Student: How does the starting minibinder sit on this target, a type III secretion system chaperone from Roseimicrobium?

Target: MPEIRQHATDLLRLIQESLPMEGEAALQWDESNQCSLTFDEDIAVIITLDEVVDAIFLNWILGALPLEPDEVANALQELLEANHEWNKTEGGTLGLDADTGLVTLSYRVDLPLDDAAVIQDIIAKLYNVSSHWQKSLNLGYPSAEVLSARSVRDSL

Starting binder: IKFYASSARDAIKIWLRRELKMIDKVLKEFAEDNGLYVDDDDDGDDGDDGDDLIERARRFLRIARDRGQSRRTRRVLRYALRRAERLEKILNR

Co-folded model of the target and the binder:
């Protein structure tokens, strides 16, 4: 519906206004009703508008499953434990994209928001939760520093 | 801290290419541990070409099986192969 799409677009503007943005690119819906916001610590959120269910989905990319079997098992267990009753995810859901192997934190925002400015608080909250879980989960990517340390490691 | 907007497709591609680099490091470590010579005319382009990774993963999995290497090692190579195949399909859409 045009009103919901305009409301969702207004939410993108409010998000962008609340952040010290670099560059000239604006958040705007692409052909798939998606856009992305990236934070310097290598956290990205994919923002998707779904006009069928009148919602925005925030999908925060945390990293990738590792390749070592024991590390995979540990990561999957930690994901399940963190999701228990949503206490540690602030209402989001930790998950695995089977196609990519990416681990994500997903959060649904039903539209319309009665107070549109609440989106700014939601983004701030989920950034902090995502940053915490990115650091706490032993994922295969977390950062370039981790990959470098691993490659220097072990002559054993 | 930098905050910037981009397309979802570009953001996802950055993350998938990081995964390909992780896979490449795993395959290079296997090659070094097993004395496998790698033709490396690619010094200038460290691109994580998924097709090249797929061919190397298949070859290394075959070698690991022929040499009787551990189940753990073979599983890592199998996961690397399967993940590279999925990522290459997505990146070539």
């Amino acid at each position: 519906m045009p009103e919901i799409r305009q409301h969702a677009t207004d939410l993108l503007r409010l998000i962008q206004e609340s952040l010290p943005m670099e560059g000239e690119a604006a958040l705007q819906w692409d052909e798939s009703n998606q856009c992305s916001l990236t934070f310097d610590e290598d956290i990205a959120v994919i923002i998707t508008l779904d006009e069928v269910v009148d919602a925005i989905f925030l999908n925060w990319i945390l990293g990738a499953l590792p390749l070592e079997p024991d590390e995979v098992a540990n990561a999957l267990q930690e994901l399940l434990e963190a999701n228990h009753e949503w206490n540690k995810t602030e209402g989001g859901t930790l998950g695995l994209d089977a196609d990519t192997g990416l681990v994500t934190l997903s959060y649904r925002v039903d539209l319309p928001l009665d107070d549109a400015a609440v989106i700014q608080d939601i983004i701030a909250k989920l950034y902090n939760v995502s940053s915490h879980w990115q650091k706490s989960l032993n994922l295969g990517y977390p950062s370039a520093e981790v990959l470098s340390a691993r490659s220097v490691r072990d002559s054993l | 801290i930098k905050f910037y907007a981009s397309s979802a497709r570009d953001a996802i591609k950055i993350w998938l290419r990081r995964e390909l680099k992780m896979i490449d490091k795993v395959l290079k470590e296997f090659a070094e541990d097993n004395g496998l010579y790698v033709d490396d005319d690619d010094d200038g382009d460290d691109g994580d070409d998924g097709d090249d990774l797929i061919e190397r993963a298949r070859r290394f999995l075959r070698i690991a099986r022929d040499r009787g290497q551990s189940r753990r090692t073979r599983r890592v190579l199998r996961y690397a192969l399967r993940r590279a195949e999925r990522l290459e399909k997505i990146l070539n859409r």

Tutor: Its opening strand pairs with the target's backbone at Ser36, Thr38 and Asp40. Its first helix lies across target Ile46, Ile61 and Tyr141, and its third meets the target around Leu67 and Asp99. All structures and outcomes here come from computation, so they are plausible but untested by experiment.

Student: The first mutant is p.Lys2Arg + p.Trp15Gln + p.Met22Gly + p.Val76Asn. What do the original residues touch?

Tutor: On the target, Lys2 meets Glu22 and Asp40, Trp15 covers a patch including Ile61 and Tyr141, and Met22 and Val76 flank Leu67. The mutant ranks lower. Gln15 hydrogen-bonds to target Asp42 and Tyr141, but Gly22 and Asn76 both leave Leu67, so lost hydrophobic cover may be the cost.

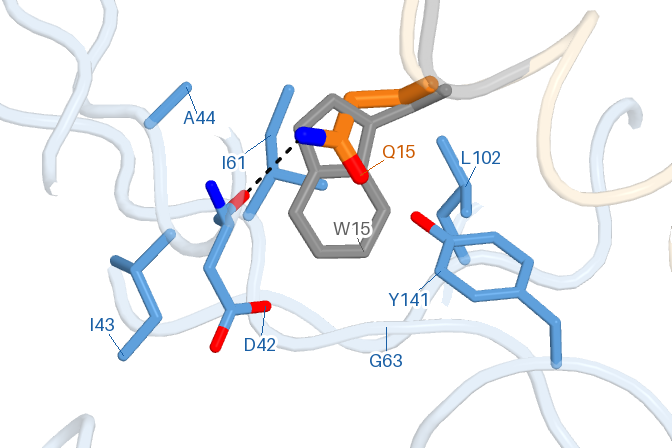
The p.Trp15Gln edit near target Asp42, Ile61 and Tyr141, with the old side chain gray, the new one orange and target residues blue. Throughout, dashed lines are the polar contacts of just the one model drawn; the text follows the consensus of the predictions, so the two can differ.

Student: What about p.Lys2Arg + p.Leu16Val + p.Arg86Pro + p.Leu87Phe? Besides Lys2, that changes both leucines on target Thr100 and the arginine on Asp99.

Tutor: That is a large predicted loss. Arg2 forms a salt bridge with target Glu41, but the shorter Val16 loses its contacts and Pro86 only grazes Asp99. Proline may also distort the helix.

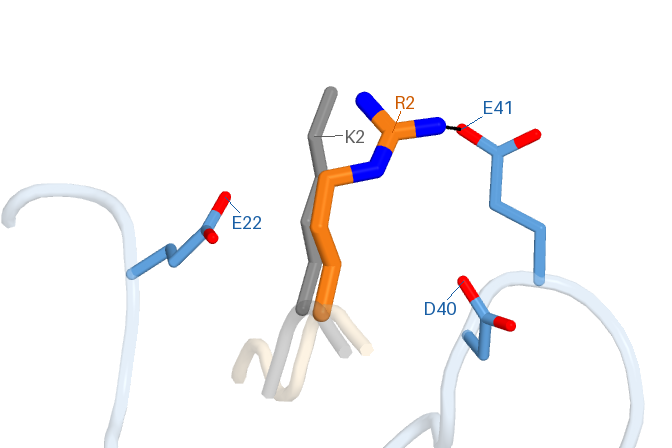
The p.Lys2Arg edit beside target Glu22, Asp40 and Glu41.

Student: Next is p.Tyr4Phe + p.Ala8Glu + p.Arg18Leu + p.Arg72Asn.

Tutor: Tyr4 pairs with target Thr38, Ala8 nestles against Gln34, Cys35 and Ile46, and the arginines form salt bridges, Arg18 with Asp42 and Arg72 with Glu68 and Asp70. The mutant ranks far lower. The binder shifts, losing those bridges and part of its strand pairing. Glutamate may be too big for Ala8's niche.

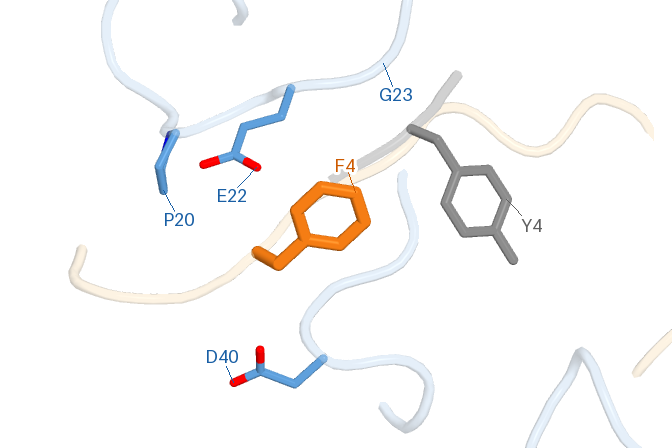
The p.Tyr4Phe edit near target Pro20, Glu22 and Asp40, with the old binder overlaid on the new pose.

Student: And p.Ser7Leu + p.Arg72Lys + p.Val76Lys + p.Arg83Trp?

Tutor: Ser7 brushes target Ser36, Arg72 and Val76 meet Glu68, and Arg83 hydrogen-bonds to the backbone of Leu65 and Pro66. The modelled interaction gets much weaker. The binder sits differently, with Trp83 against target Leu67 and Tyr141. Losing Arg83's bonds may remove an anchor.

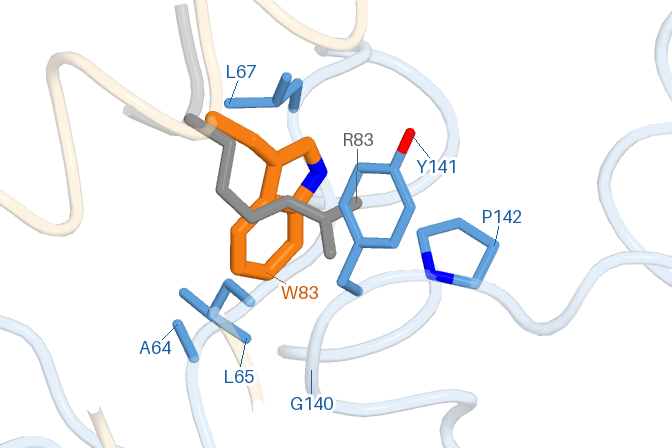
The p.Arg83Trp edit near target Leu65, Leu67 and Tyr141, with the old binder superimposed on the new pose.

Student: How does p.Lys2Arg + p.Phe3Ile + p.Tyr4Arg + p.Ile63Arg fare?

Tutor: Lys2 and Tyr4 pair with the target's backbone, Phe3 lies against its Leu19, Pro20, Met21 and Phe39, and Ile63 has no lasting contact. This mutant ranks higher and becomes the parent sequence. Ile3 keeps the hydrophobic contacts, Arg4 forms a salt bridge with target Glu41, and binder Ser6 and Ser7 add hydrogen bonds to Ser36. Positive charge plausibly suits this acidic edge, though no edit can be credited alone.

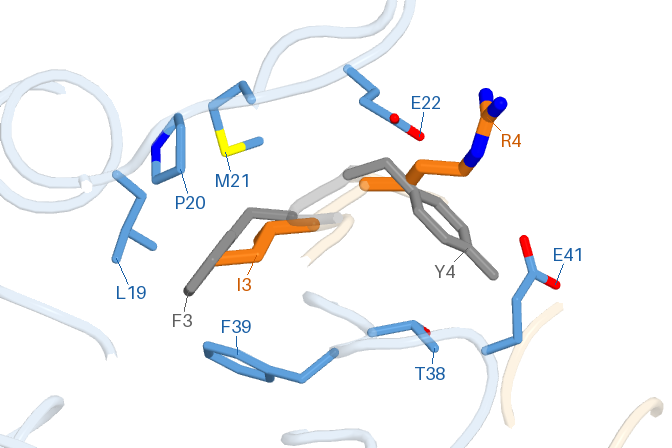
The p.Phe3Ile + p.Tyr4Arg edits among target Leu19, Met21, Phe39 and Glu41.

Student: From that parent sequence, what does p.Ile12Asp + p.Arg83Leu do? Ile12 rests on target Ile46, and Arg83 holds the Leu65 loop.

Tutor: It is predicted to be very damaging. Both new residues hardly reach the target, and the added bonds to Ser36 vanish. Aspartate is a poor partner for isoleucine, and leucine's side chain cannot donate hydrogen bonds.

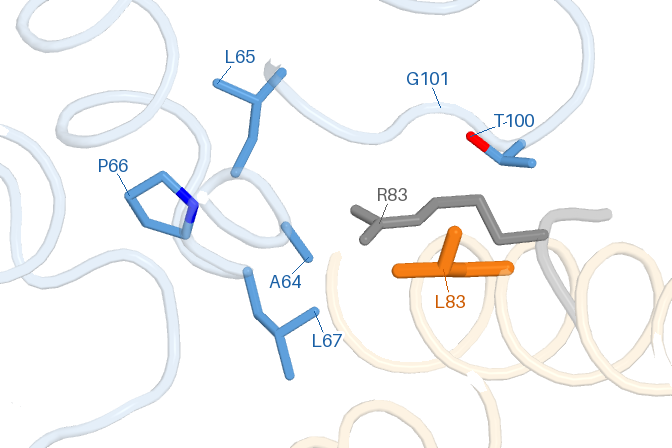
The p.Arg83Leu edit beside target Ala64, Leu65, Pro66 and Thr100.

Student: Then p.Ser6Gly + p.Arg72Lys, changing a serine bonded to target Ser36 and the arginine bridging to Glu68 and Asp70?

Tutor: The pair is predicted to be neutral, and the parent sequence stays. Gly6 keeps the backbone bonds, while Lys72 loses the bridges. Neither original side chain seems essential.

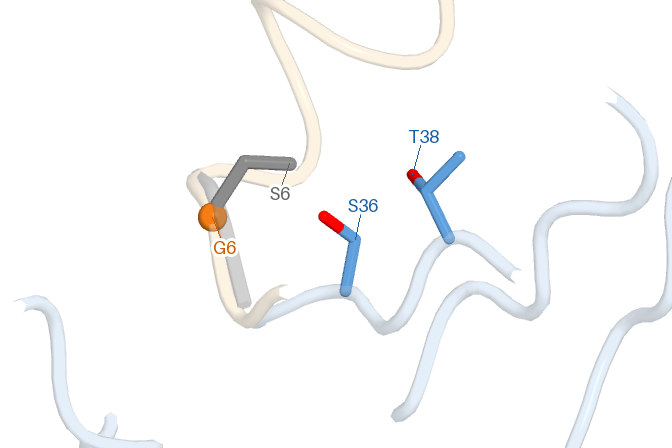
The p.Ser6Gly edit beside target Ser36 and Thr38.

Student: What happens with p.Arg2Tyr + p.Ser6Arg + p.Glu19Lys + p.Met22Asn?

Tutor: Arg2 and Ser6 pair with target Asp40 and Ser36, Glu19 touches Ala64, and Met22 lies on Leu67 and Tyr141. The predicted loss is large. The pairing survives and Arg6 bridges to target Glu41, but Asn22 leaves Leu67. That lost cover, or the charge reversal at binder position 19, could be responsible.

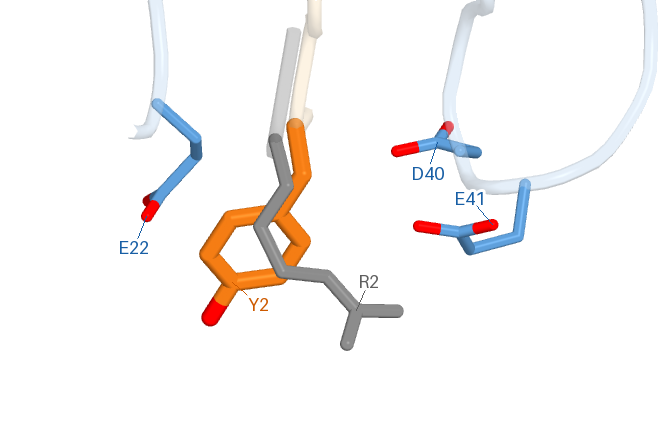
The p.Arg2Tyr edit near target Glu22, Asp40 and Glu41.

Student: And p.Arg2Ala + p.Ser6Asn + p.Ala8Leu + p.Arg72Thr? Those positions meet target Asp40, Ser36, Cys35 and Glu68, respectively.

Tutor: It ranks far below the parent sequence. The model cannot place the binder reliably, so contacts offer no explanation. Crowding by Leu8 is only a guess.

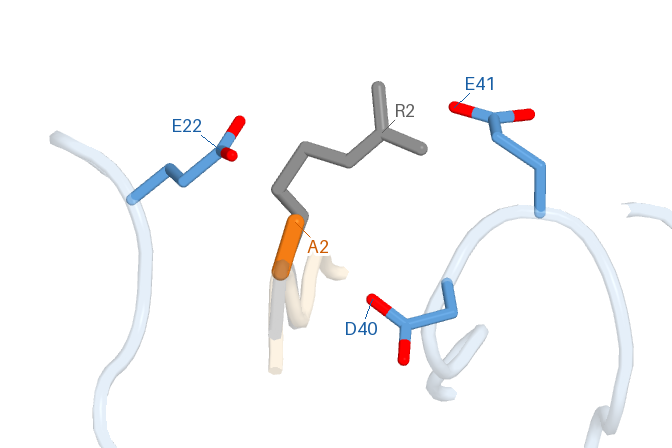
The p.Arg2Ala edit, with target Glu22, Asp40 and Glu41.

Student: In p.Ala5Arg + p.Arg18Trp, the alanine starts against target Ala25 and Leu27, and the arginine against Tyr141 and Glu41's backbone. What follows?

Tutor: The modelled interaction gets weaker. Arg5 keeps the same neighbors, and Trp18 stays on Tyr141 but drops the hydrogen bond. That loss may matter, as may putting a long, charged side chain in a nonpolar spot.

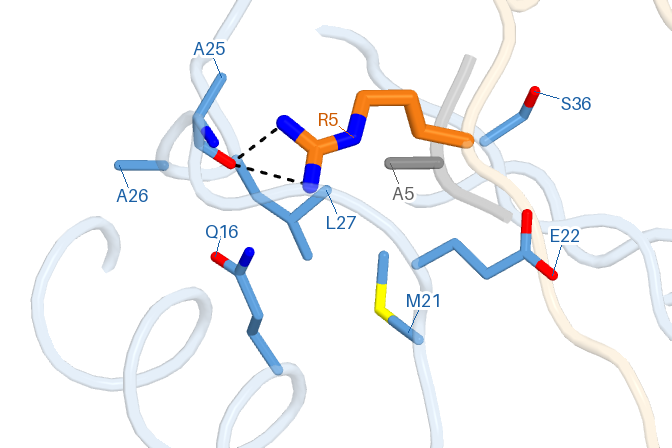
The p.Ala5Arg edit near target Ala25, Ala26 and Leu27.

Student: Next comes p.Ala8Glu + p.Leu16Tyr + p.Glu19Gly + p.Arg86Met.

Tutor: On the target, Ala8 touches Gln34, Cys35 and Ile46, Leu16 touches Thr100 and Leu102, Glu19 meets Ala64, and Arg86 meets Asp99. The combination is predicted to be deleterious. Tyr16 hydrogen-bonds to Thr100, but Gly19 and Met86 lose their partners and Glu8 keeps only Ile46. Binder Ala5 also loses its packing, suggesting a disturbed strand.

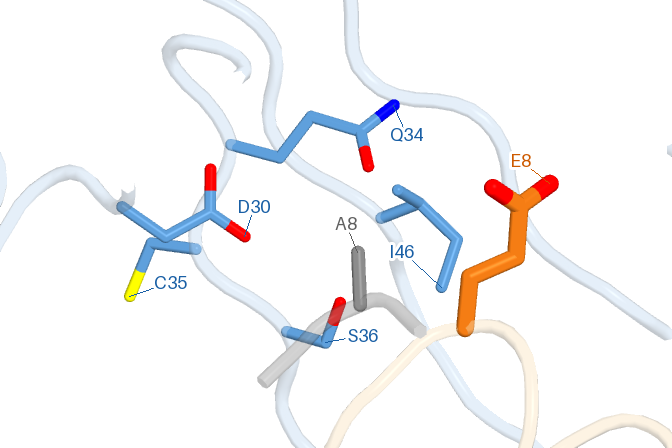
The p.Ala8Glu edit among target Gln34, Cys35, Ser36 and Ile46.

Student: What of p.Glu19Ala + p.Ile23Met + p.Val26Ile + p.Arg83Val? Glu19 touches target Ala64, and the other three surround Leu67.

Tutor: The mutant falls far down the ranking. Met23 and Ile26 still touch Leu67, whereas Ala19 and Val83 lose contact with the target. The two shortened side chains are the likelier cause.

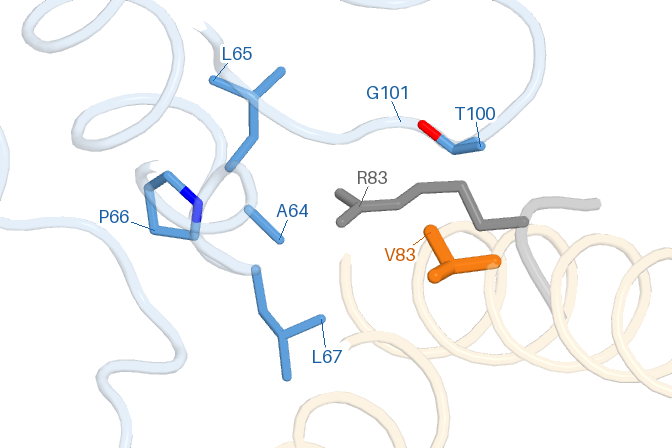
The p.Arg83Val edit beside target Leu65, Pro66 and Leu67.

Student: And p.Ala5Tyr + p.Glu19Trp + p.Arg75Phe + p.Arg86Asn, at positions facing target Leu27, Ala64, Pro69 and Asp99?

Tutor: That is predicted to be strongly deleterious. Tyr5 additionally reaches target Gln28 and Cys35, and Trp19 reaches Leu102, but binder Ser6 and Ser7 lose bonds to Ser36. The added bulk may push the strand out of place.

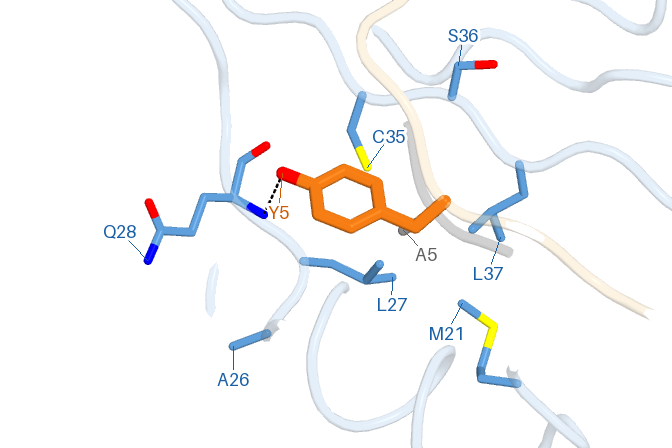
The p.Ala5Tyr edit near target Leu27, Gln28, Cys35 and Ser36.

Student: How about p.Glu19Lys + p.Arg83Gln, replacing the partners of target Ala64 and the Leu65 loop?

Tutor: It is a predicted loss. Lys19 keeps Ala64 and bonds to the backbone of target Thr100, but Gln83 has no stable contact. Glutamine can donate hydrogen bonds, yet may be too short here.

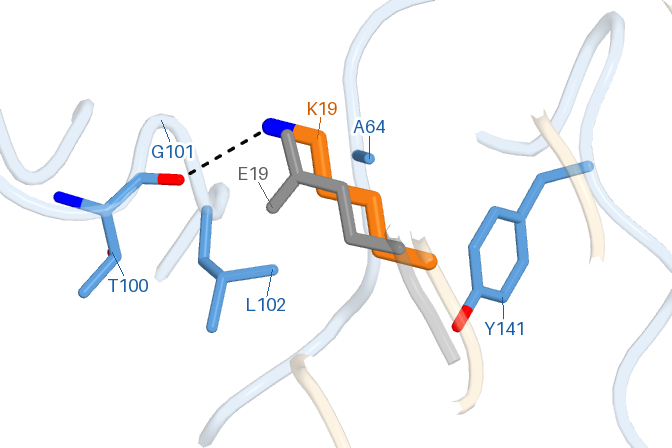
The p.Glu19Lys edit near target Ala64, Thr100 and Leu102.

Student: Now p.Ile1Val + p.Ala5Leu + p.Ala8Gln + p.Arg83Leu. The originals touch target Asp40, Leu27, Cys35 and Leu65, in that order.

Tutor: The mutant ranks much lower, and no dependable binding arrangement emerges. Enlarging both alanines while removing Arg83 may be too much, but there are no contacts to check this against.

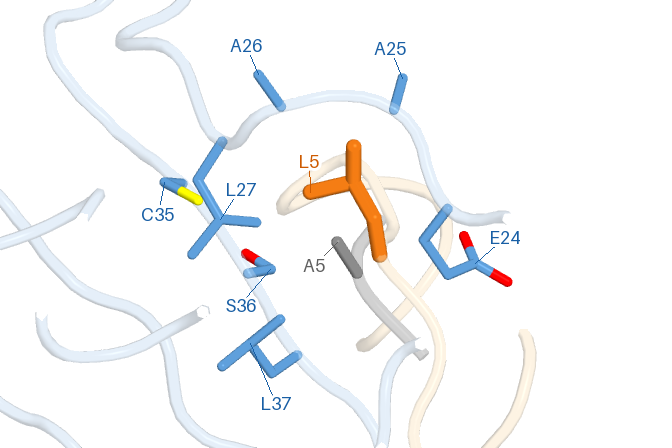
The p.Ala5Leu edit, with target Ala25, Leu27 and Cys35.

Student: What does p.Ile12Glu + p.Arg83Glu do to the contacts with target Ile46 and the Leu65 loop?

Tutor: It is predicted to be damaging. Glu12 leaves Ile46 and Glu83 leaves the loop, although binder Arg93 gains a salt bridge with target Asp99. Carboxylates probably suit neither a hydrophobic patch nor backbone carbonyl oxygens.

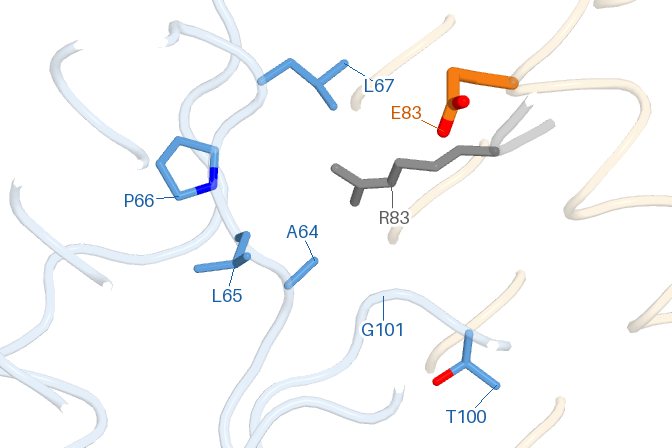
The p.Arg83Glu edit beside target Leu65, Pro66 and Leu67.

Student: And p.Ala8His + p.Ile12Ala + p.Glu19Phe + p.Met22Tyr? The first two positions share target Ile46, and the others touch Ala64 and Leu67.

Tutor: The modelled interaction weakens sharply. Phe19 spreads over target Ile61, Leu102 and Tyr141, and His8 bonds to Gln34, but Ala12 loses Ile46 and Tyr22 leaves Leu67. The new contacts apparently cannot compensate.

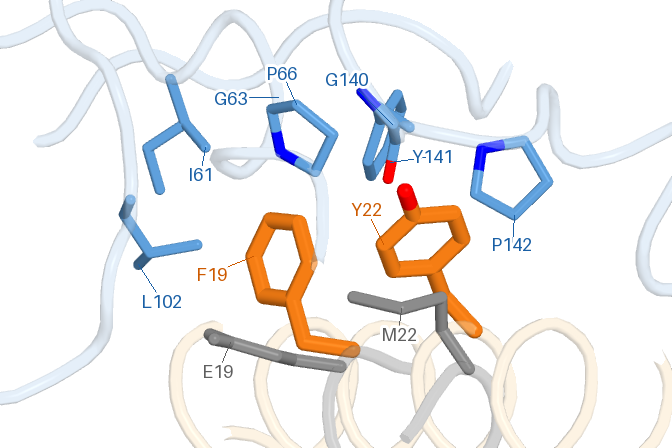
The p.Glu19Phe + p.Met22Tyr edits near target Ile61, Leu102, Tyr141 and Pro142.

Student: What about p.Trp15Gln + p.Asp66Arg?

Tutor: Trp15 lies on target Ile61, Gly63 and Tyr141 and bonds to Asp42's backbone, while Asp66 has no regular target contact. The pair is predicted to be beneficial and is carried forward. Gln15 keeps the Asp42 bond, packs against Ala44, Ile61 and Tyr141, and adds hydrogen bonds to Tyr141. Binder Arg18 also forms a salt bridge with Asp42. An amide seems to suit this partly polar site, so the first mutant's loss may stem from its other edits. Arg66 makes no steady contact, though it could help through overall charge.

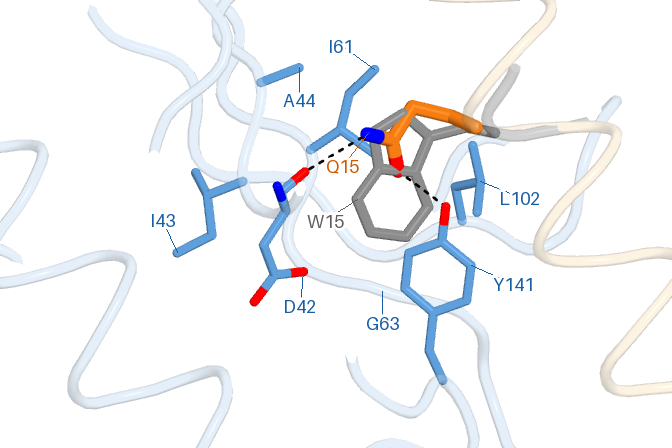
The p.Trp15Gln edit among target Asp42, Ala44, Ile61 and Tyr141.

Student: Which design comes out best overall?

Tutor: That last one, which ranks above the start and has a confidently predicted interface. It carries p.Lys2Arg + p.Phe3Ile + p.Tyr4Arg + p.Trp15Gln + p.Ile63Arg + p.Asp66Arg.

Final binder: IRIRASSARDAIKIQLRRELKMIDKVLKEFAEDNGLYVDDDDDGDDGDDGDDLIERARRFLRRARRRGQSRRTRRVLRYALRRAERLEKILNR

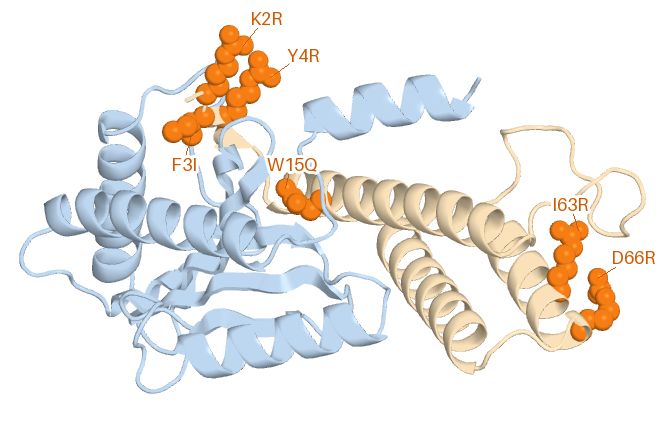
The final complex, with the target pale blue, the binder pale orange and side chains that differ from the start as orange spheres.

Student: So what does this target want from a binder?

Tutor: The predictions favor a strand paired with the target from Ser36 to Asp40. It has a hydrophobic residue at binder position 3, facing target Leu19 and Phe39, and arginines at 2 and 4 along the acidic edge. Binder positions 5 and 8 appear to need small side chains such as alanine.

In the binder's first helix, they favor Ile12 on target Ile46, Leu16 on Thr100, and Gln15 and Arg18 making polar contacts around Asp42 and Tyr141. Glu19 and Met22 are best kept, as is the hydrophobic cover that Ile23 and Val26 give target Leu67. In the third helix, Arg83 appears to anchor the target's backbone at Leu65 and Pro66, and every mutant replacing it ranks lower. Binder positions 6 and 72 look more forgiving.

Because edits always come in groups, each preference is an inference. Still, the predictions argue against bulk at binder positions 5 and 8, acidic residues at 12, proline in the third helix, and trading Arg83's hydrogen bonds for extra contacts elsewhere.